Side-chain changes in a minibinder against an N-acetyltransferase domain

The binder covers a patch of β-strands and neighbouring loops on an N-acetyltransferase domain-containing protein from the Patescibacteria group. All structures here are modelled, and the effect of each change on binding is computed rather than measured.

Target sequence: MQVIKLKSGRKIVFRQLKSVDFKKVYRWVKSIEKEDTFIMLNAAEPVSLKEEKQYFKELPKKIRQKKLVKIGVFDEEKYLGSCDIEKQGKRQGHVGLFGIVLSKECRGQGIGFKLAKETIKLAKEKMGIKQVVLNCFANNKAGINFYNKLGFKQNCRDPRSVFYRGKYIDTIWFYKDLR

Starting minibinder, 73 residues: MKKYRLQFSKDFSVEYRIRRRGGRIEVPAKLIDRKKNKVVRDFPLYFPSDISKRRFGDWLYFMAGQKLKRYLR

This is the structural model for those sequences.
């Protein structure tokens, strides 16, 4: 658990997600779906209550088995986003798949960098991964800049792999070697 | 054009070609269901022209896994 003070004086906490966080996270998911952002969540294809319940049912097992690290950002009553790394299987068990999404109020304060670095550190320690990978919409300039500053390198481009605002958009895959 | 194959699992394979164009490597690839003898998905990929052979192989395998996950769910 890590406490961080925002510019406003608000305190936020980084901690691993627990099953009891379900309601806070589901509420946040509905708010994020309404934002027109560079993520897969959108109001046209909403996450159902059943899907989110199933995700939270499986969450403790994945964490216990060291297949997932998921650090949430909390203001006591409010979930503000998370960073997660999921260990890949088969011949790629040394690889973790990275994702990060933060509420707008957490952006522009270095919180994303702190969260990402802490999540990568925990994943390396708990899961024994040697490489982290992620994908980003090719038109998400802020996201690309963020990953570049974290030391990720672009490697693979997957053309027209997502449909976003009436267009097919490329995704760019990044990697970061941990050793 | 030479055609390459990667055995992904007992049930799935990847058939692909390599084209060097405009400072990048273009990889037209197909994920194949061996039981049904059918193409599950076309997935072209682009890589930097200076990618190592090891990284190319690792990433082709990784991307096949991602495309398979979408096919199964």
């Amino acid at each position: 658990m890590q406490v961080i003070k925002l510019k406003s004086g608000r305190k936020i906490v980084f901690r691993q997600l627990k099953s009891v966080d379900f309601k806070k996270v589901y509420r946040w998911v509905k708010s994020i779906e309404k934002e027109d952002t560079f993520i897969m969540l959108n109001a046209a294809e909403p996450v159902s209550l059943k899907e989110e319940k199933q995700y939270f049912k499986e969450l403790p097992k994945k964490i216990r088995q060291k297949k997932l690290v998921k650090i949430g950002v909390f203001d006591e009553e409010k979930y503000l986003g998370s960073c997660d790394i999921e260990k890949q299987g088969k011949r790629q068990g040394h690889v973790g798949l990275f994702g990060i999404v933060l509420s707008k109020e957490c952006r522009g304060q270095g919180i994303g960098f702190k969260l990402a670095k802490e999540t990568i550190k925990l994943a390396k320690e708990k899961m024994g991964i040697k490489q982290v990978v992620l994908n980003c919409f090719a038109n998400n300039k802020a996201g690309i800049n963020f990953y570049n500053k974290l030391g990720f390198k672009q490697n693979c481009r997957d053309p027209r792999s997502v449909f976003y605002r009436g267009k097919y958009i490329d995704t760019i895959w990044f990697y970061k070697d941990l050793r | 054009m030479k055609k390459y194959r990667l055995q992904f699992s007992k049930d799935f394979s990847v058939e692909y070609r390599i084209r060097r164009r405009g400072g990048r490597i273009e990889v037209p690839a197909k994920l194949i269901d061996r039981k049904k003898n059918k193409v599950v998905r076309d997935f072209p990929l682009y890589f930097p022209s200076d990618i190592s052979k090891r990284r190319f192989g690792d990433w082709l395998y990784f991307m096949a896994g991602q495309k398979l996950k979408r096919y199964l769910r």

The binder's fourth strand pairs with the target backbone at Arg157. Its first helix lies across target Val133, Cys156 and Trp173 and reaches the loop bearing Arg91 and Gln92. Each mutant is made from, and compared with, the best design so far, called the reference.

The mutant carrying p.Gln7His, p.Tyr46Met, p.Phe47Tyr and p.Asp58Val ranks far worse. In the reference, binder Tyr46 pairs with target Arg157, Phe47 rests on target Cys156, and Asp58 has a backbone hydrogen bond with target Gln92, while Gln7 makes no lasting contact. The mutant cannot be placed reliably on the target, and no single change can be blamed.

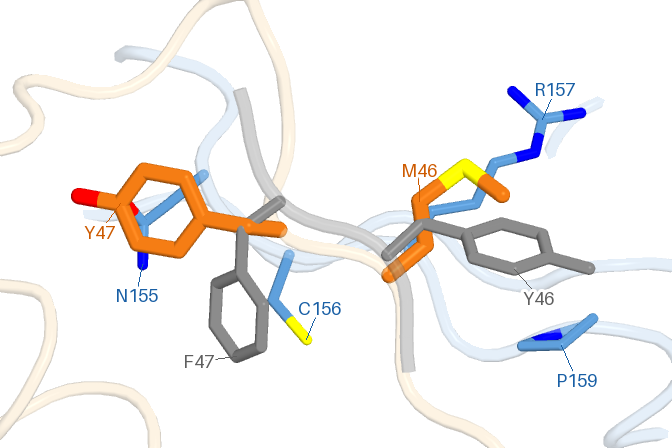
The changes p.Tyr46Met and p.Phe47Tyr are overlaid on the reference pose, with old side chains gray, new ones orange, and target Asn155, Cys156, Arg157 and Pro159 blue. Here and below, any dashes link polar atoms that lie close in one sampled model; a bond that most other predictions lack is treated as absent in the text.

Combining p.Phe47His, p.Arg55Ala, p.Phe62Ala and p.Lys67Met is predicted to impair binding severely. No dependable complex emerges. The changes replace the ring on target Cys156, the arginine on Asn155 and Tyr175, the ring on Val133 and Trp173, and the charge paired with Asp158, perhaps removing too many supports at once.

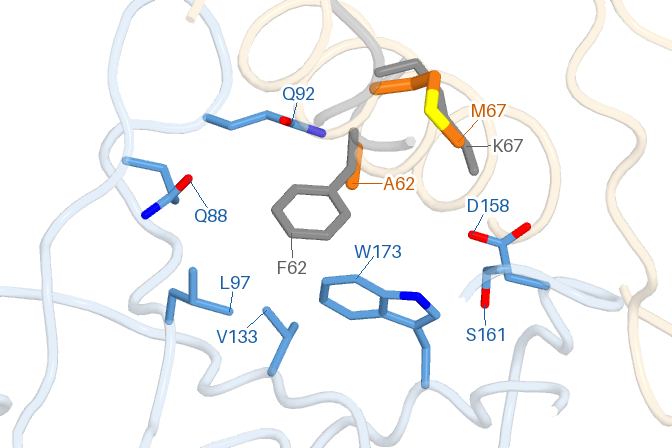
The changes p.Phe62Ala and p.Lys67Met are overlaid on the reference pose near target Gln92, Val133, Asp158 and Trp173.

With p.Leu45Glu, p.Phe47Val and p.Pro48Met, the design is a much poorer predicted binder. The original strand residues lie against target Asp158, Cys156 and Asn155, respectively, whereas the mutant's position is uncertain. Glutamate may repel the aspartate and valine may be too short to reach the cysteine, but neither is tested alone.

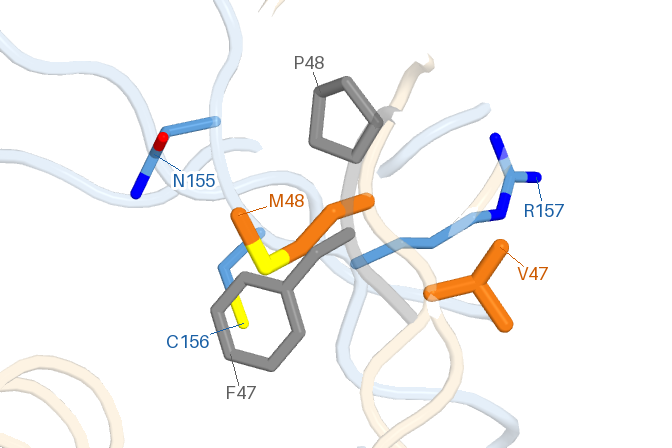
The changes p.Pro48Met and p.Phe47Val are overlaid on the reference pose beside target Asn155, Cys156 and Arg157.

The helix change p.Trp59Phe is predicted to improve binding. Phenylalanine keeps the contacts with target Val133, Asn155, Cys156 and Trp173 but gives up Phe174 and Tyr175, and binder Pro48 eases away from target Asn155. Since contact is lost rather than gained, the smaller ring may simply fit more comfortably. This mutant becomes the reference.

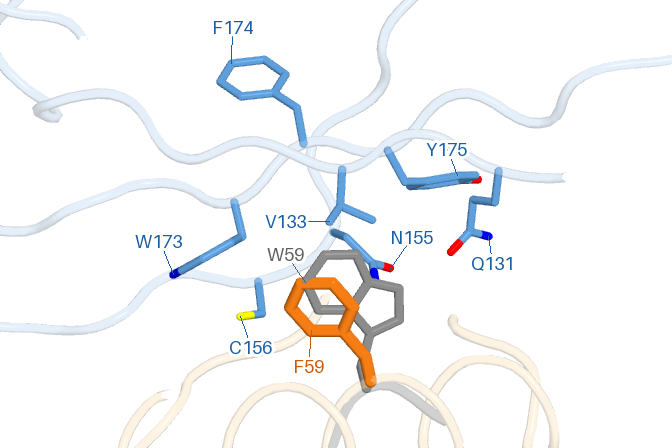
The change p.Trp59Phe is shown among target Val133, Asn155, Cys156, Trp173, Phe174 and Tyr175.

With p.Tyr61Asn, predicted binding is reduced. The tyrosine extends from the binder helix to lie against target Arg91 and Gln92, while asparagine only grazes Gln92. A broad ring probably covers these long side chains as a short amide cannot.

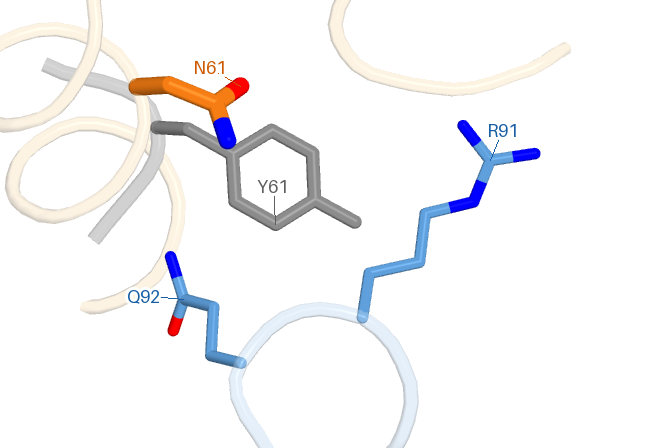
The change p.Tyr61Asn is shown beside target Arg91 and Gln92.

The p.Ile51Met mutant, altered in a binder loop, ranks worse. Methionine settles against target Asn155, which isoleucine hardly reaches. The added contact does not explain the result, and it shows that touching more of the target need not help.

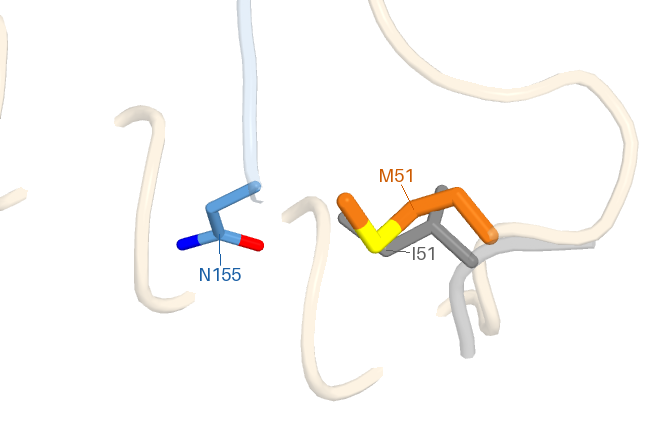
The change p.Ile51Met is shown with target Asn155.

After p.Pro44Ser, in the fourth strand, predicted binding is essentially unchanged. Proline rests on target Pro159, whereas serine only skims Arg157, Asp158 and Pro159. Binder Tyr46 also loses its packing against target Arg157, and binder Arg55 its hydrogen bond to target Tyr175. These contacts appear dispensable here, but the reference keeps proline.

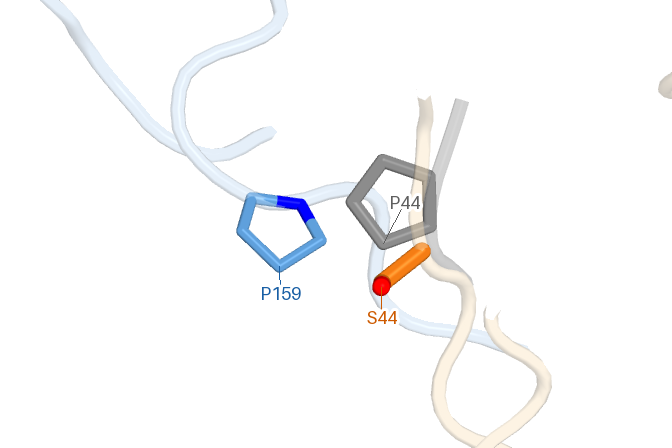
The change p.Pro44Ser is shown next to target Pro159.

Together, p.Glu15Asp, p.Tyr46Ile, p.Gln66Tyr and p.Arg70Lys give a better predicted binder. Binder Ile46 retains the backbone hydrogen bond to target Arg157 and the contact with Pro159, though it no longer lies against Arg157. Binder Tyr66, like the glutamine before it, meets target Trp173, and positions 15 and 70 stay out of lasting contact. Binder Pro44 and Met63 loosen from target Pro159 and Asp158, respectively. Isoleucine's preference for strands, or an aromatic partner for the tryptophan, could be responsible, but their effects cannot be separated. All four changes pass into the reference.

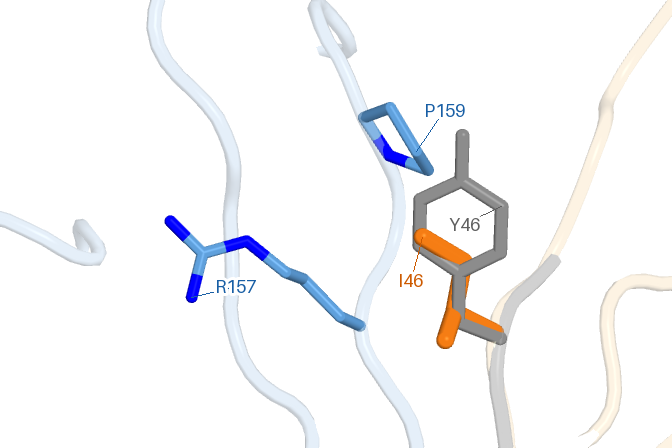
The change p.Tyr46Ile is shown with target Arg157 and Pro159.

The helix changes p.Tyr61Arg, p.Tyr66Arg, p.Lys67Leu and p.Lys70Arg are predicted to be highly damaging as a set. Binder Arg61 has a backbone hydrogen bond with target Gln92 but lacks the tyrosine's packing, and it brings a like charge near target Arg91. Leu67 forfeits the salt bridge to target Asp158. Either loss could matter, even though binder Arg66 still meets target Trp173 and Phe62 gains target Val95. Position 70 remains off the interface.

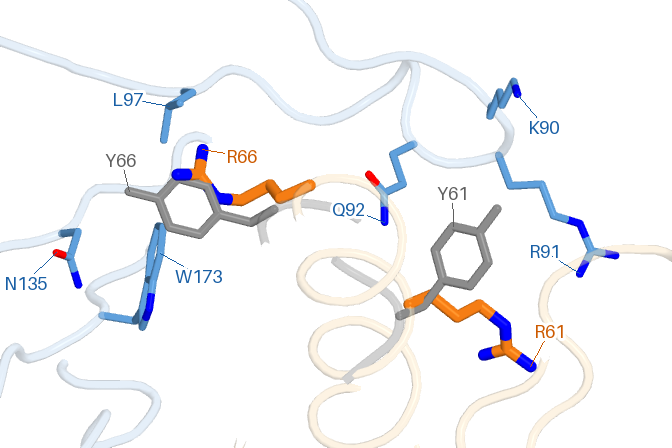
The changes p.Tyr61Arg and p.Tyr66Arg are shown with target Arg91, Gln92, Leu97 and Trp173.

The mutant with p.Leu45Asn, p.Pro48Tyr, p.Arg55Gln and p.Phe62Leu ranks far worse. In the current reference, binder Arg55 forms a salt bridge with target Asp177, Phe62 sits among target Gln88, Gln92, Val133 and Trp173, Leu45 rests on target Asp158, and Pro48 is peripheral. Losing the charge and the ring is plausibly costly, but the mutant yields no trustworthy complex to inspect.

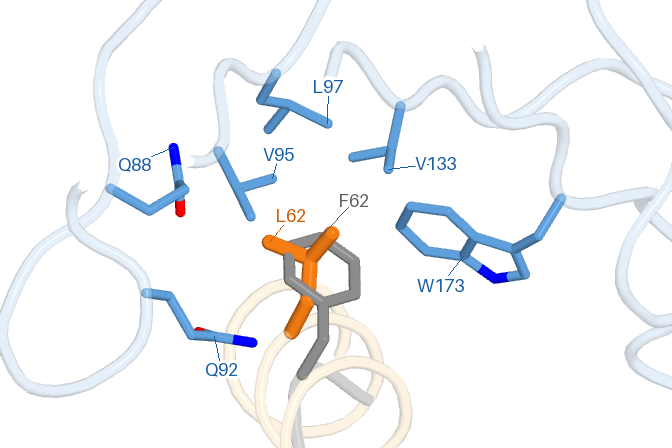
The change p.Phe62Leu is shown among target Gln88, Gln92, Val133 and Trp173.

With p.Arg55Ala, p.Asp58Gln, p.Phe62Leu and p.Met63Ile, predicted binding is greatly reduced. Alanine loses the arginine's hold on target Asn155, Tyr175 and Asp177, and binder Phe59 shifts from target Cys156 and Trp173 to Tyr175. Binder Leu62 keeps the ring's neighbours, while Gln58 adds a hydrogen bond to target Gln131 and Ile63 reaches target Cys156. Such gains may be too small to offset the missing arginine and the altered packing.

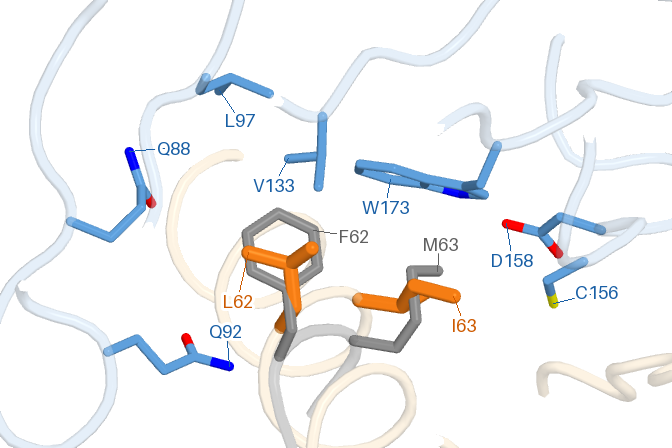
The changes p.Phe62Leu and p.Met63Ile are shown with target Gln92, Val133, Cys156 and Trp173.

Introducing p.Pro48Leu, p.Phe62Tyr, p.Lys67Asn and p.Arg73Asn produces a much poorer predicted binder. Binder position 48 stays peripheral, position 73 stays clear of the target, and Tyr62 meets the same residues as phenylalanine. The evident loss is the salt bridge from Lys67 to target Asp158, although burying the new tyrosine hydroxyl could also carry a cost.

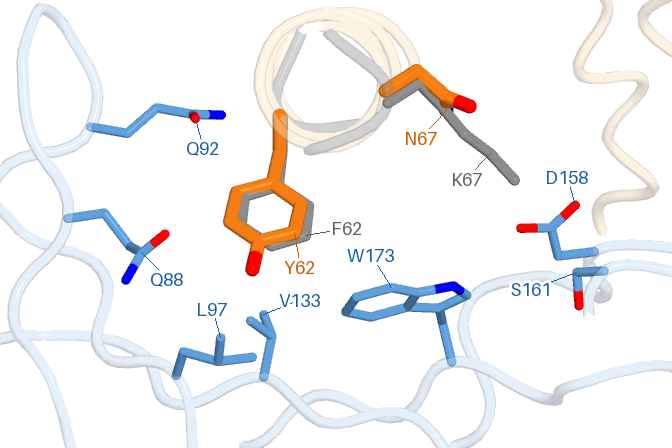
The changes p.Phe62Tyr and p.Lys67Asn are shown near target Gln88, Val133, Asp158 and Trp173.

The combination of p.Arg41Ala, p.Pro48Arg, p.Phe59Trp and p.Tyr61Asp is predicted to impair binding markedly. Binder Asp61 trades the ring's packing for a salt bridge with target Arg91 and a backbone hydrogen bond with Gln92. Binder Phe8 gains a backbone hydrogen bond to target Arg91, Phe62 leaves target Gln88, and positions 41 and 48 make at most glancing contact. The result agrees with the single changes that favor Phe59 and Tyr61, suggesting that new polar bonds do not make up for well-fitted rings.

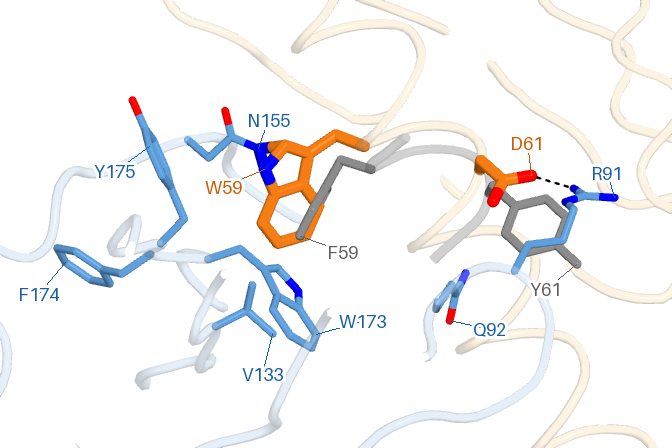
The changes p.Phe59Trp and p.Tyr61Asp are shown with target Arg91, Gln92, Val133, Asn155 and Trp173.

The mutant bearing p.Leu45Phe, p.Asp58Glu, p.Phe62Leu and p.Lys67Tyr ranks much worse. Binder Leu62 picks up target Val95 but loses Trp173, and Tyr67 only brushes target Asp158. Binder Glu58 keeps the backbone bond to target Gln92, and Phe45 adds target Cys156. The lost ring and salt bridge are plausible causes, though neither is isolated.

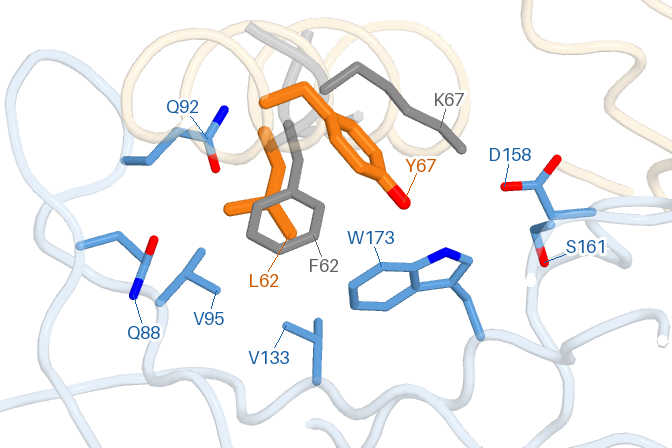
The changes p.Phe62Leu and p.Lys67Tyr are shown with target Val95, Val133, Asp158 and Trp173.

Jointly, p.Phe47Tyr, p.Arg55Lys, p.Phe59Leu and p.Arg73Lys are predicted to be very damaging. No convincing bound arrangement is found. In the reference, binder Phe47 and Phe59 both touch target Cys156, Arg55 engages target Tyr175 and Asp177, and Arg73 has no lasting partner. The changes are fairly conservative, so this region may depend on exact shape as well as charge and hydrophobicity.

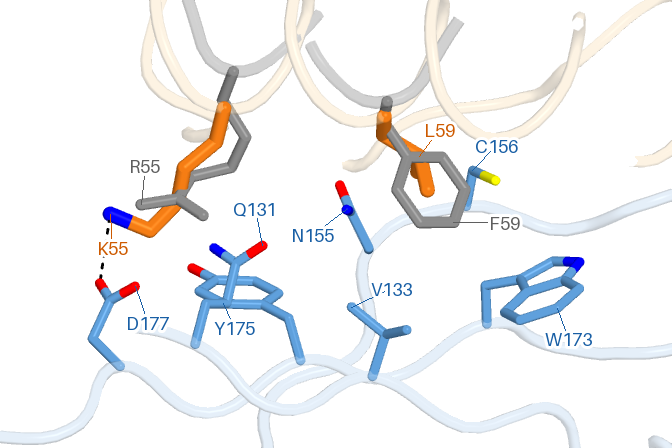
The changes p.Arg55Lys and p.Phe59Leu are shown with target Asn155, Cys156, Trp173, Tyr175 and Asp177.

The mutant with p.Ile18Leu, p.Pro44Ser and p.Gly65Val ranks better. Binder position 18, in the second strand, stays off the interface, and Ser44, roughly neutral on its own earlier, skims the target as proline does. Val65 adds a faint touch on target Gln92. The contacts explain little, though replacing a helical glycine or adjusting internal packing might steady the binder's fold. All three changes are kept.

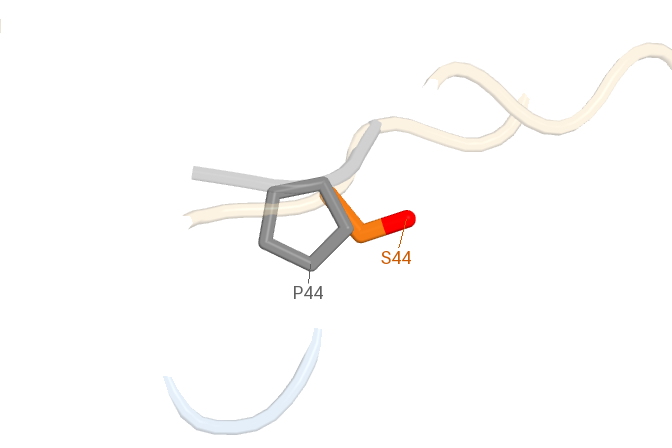
The change p.Pro44Ser is shown, with no target residue near enough to appear.

This mutant is the best design overall and a far better predicted binder than the start. It carries p.Glu15Asp, p.Ile18Leu, p.Pro44Ser, p.Tyr46Ile, p.Trp59Phe, p.Gly65Val, p.Gln66Tyr and p.Arg70Lys, and its interface is modelled with confidence.

Final sequence: MKKYRLQFSKDFSVDYRLRRRGGRIEVPAKLIDRKKNKVVRDFSLIFPSDISKRRFGDFLYFMAVYKLKKYLR

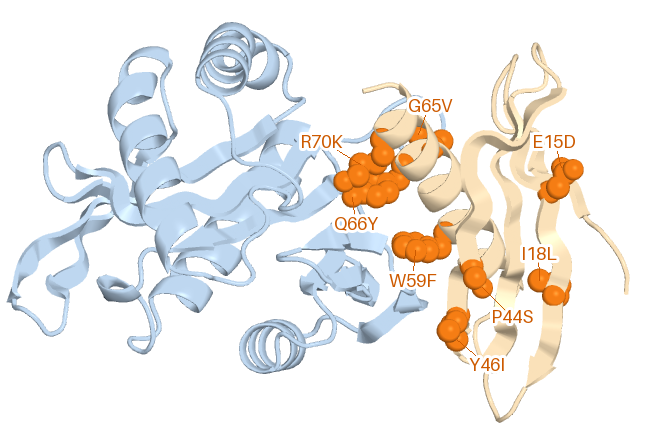
The final complex is shown with the target pale blue, the binder pale orange, and side chains that differ from the start as orange spheres.

The predictions favor a binder that pairs a strand with target Arg157 and lays an aromatic helix face over the surface around Trp173. On the strand, hydrophobic Leu45, Ile46 and Phe47 meet target Asp158, Pro159 and Cys156. On the helix, single changes support phenylalanine over tryptophan at 59, and tyrosine over asparagine at 61, against target Arg91 and Gln92. With less certainty, combined changes support Phe62, Met63 and Tyr66 around target Trp173, flanked by Arg55 and Lys67 to pair with target Asp177 and Asp158. The predictions disfavor methionine at 51, and combinations that remove either positive charge or replace the phenylalanines at 47, 59 or 62, even when new contacts appear elsewhere.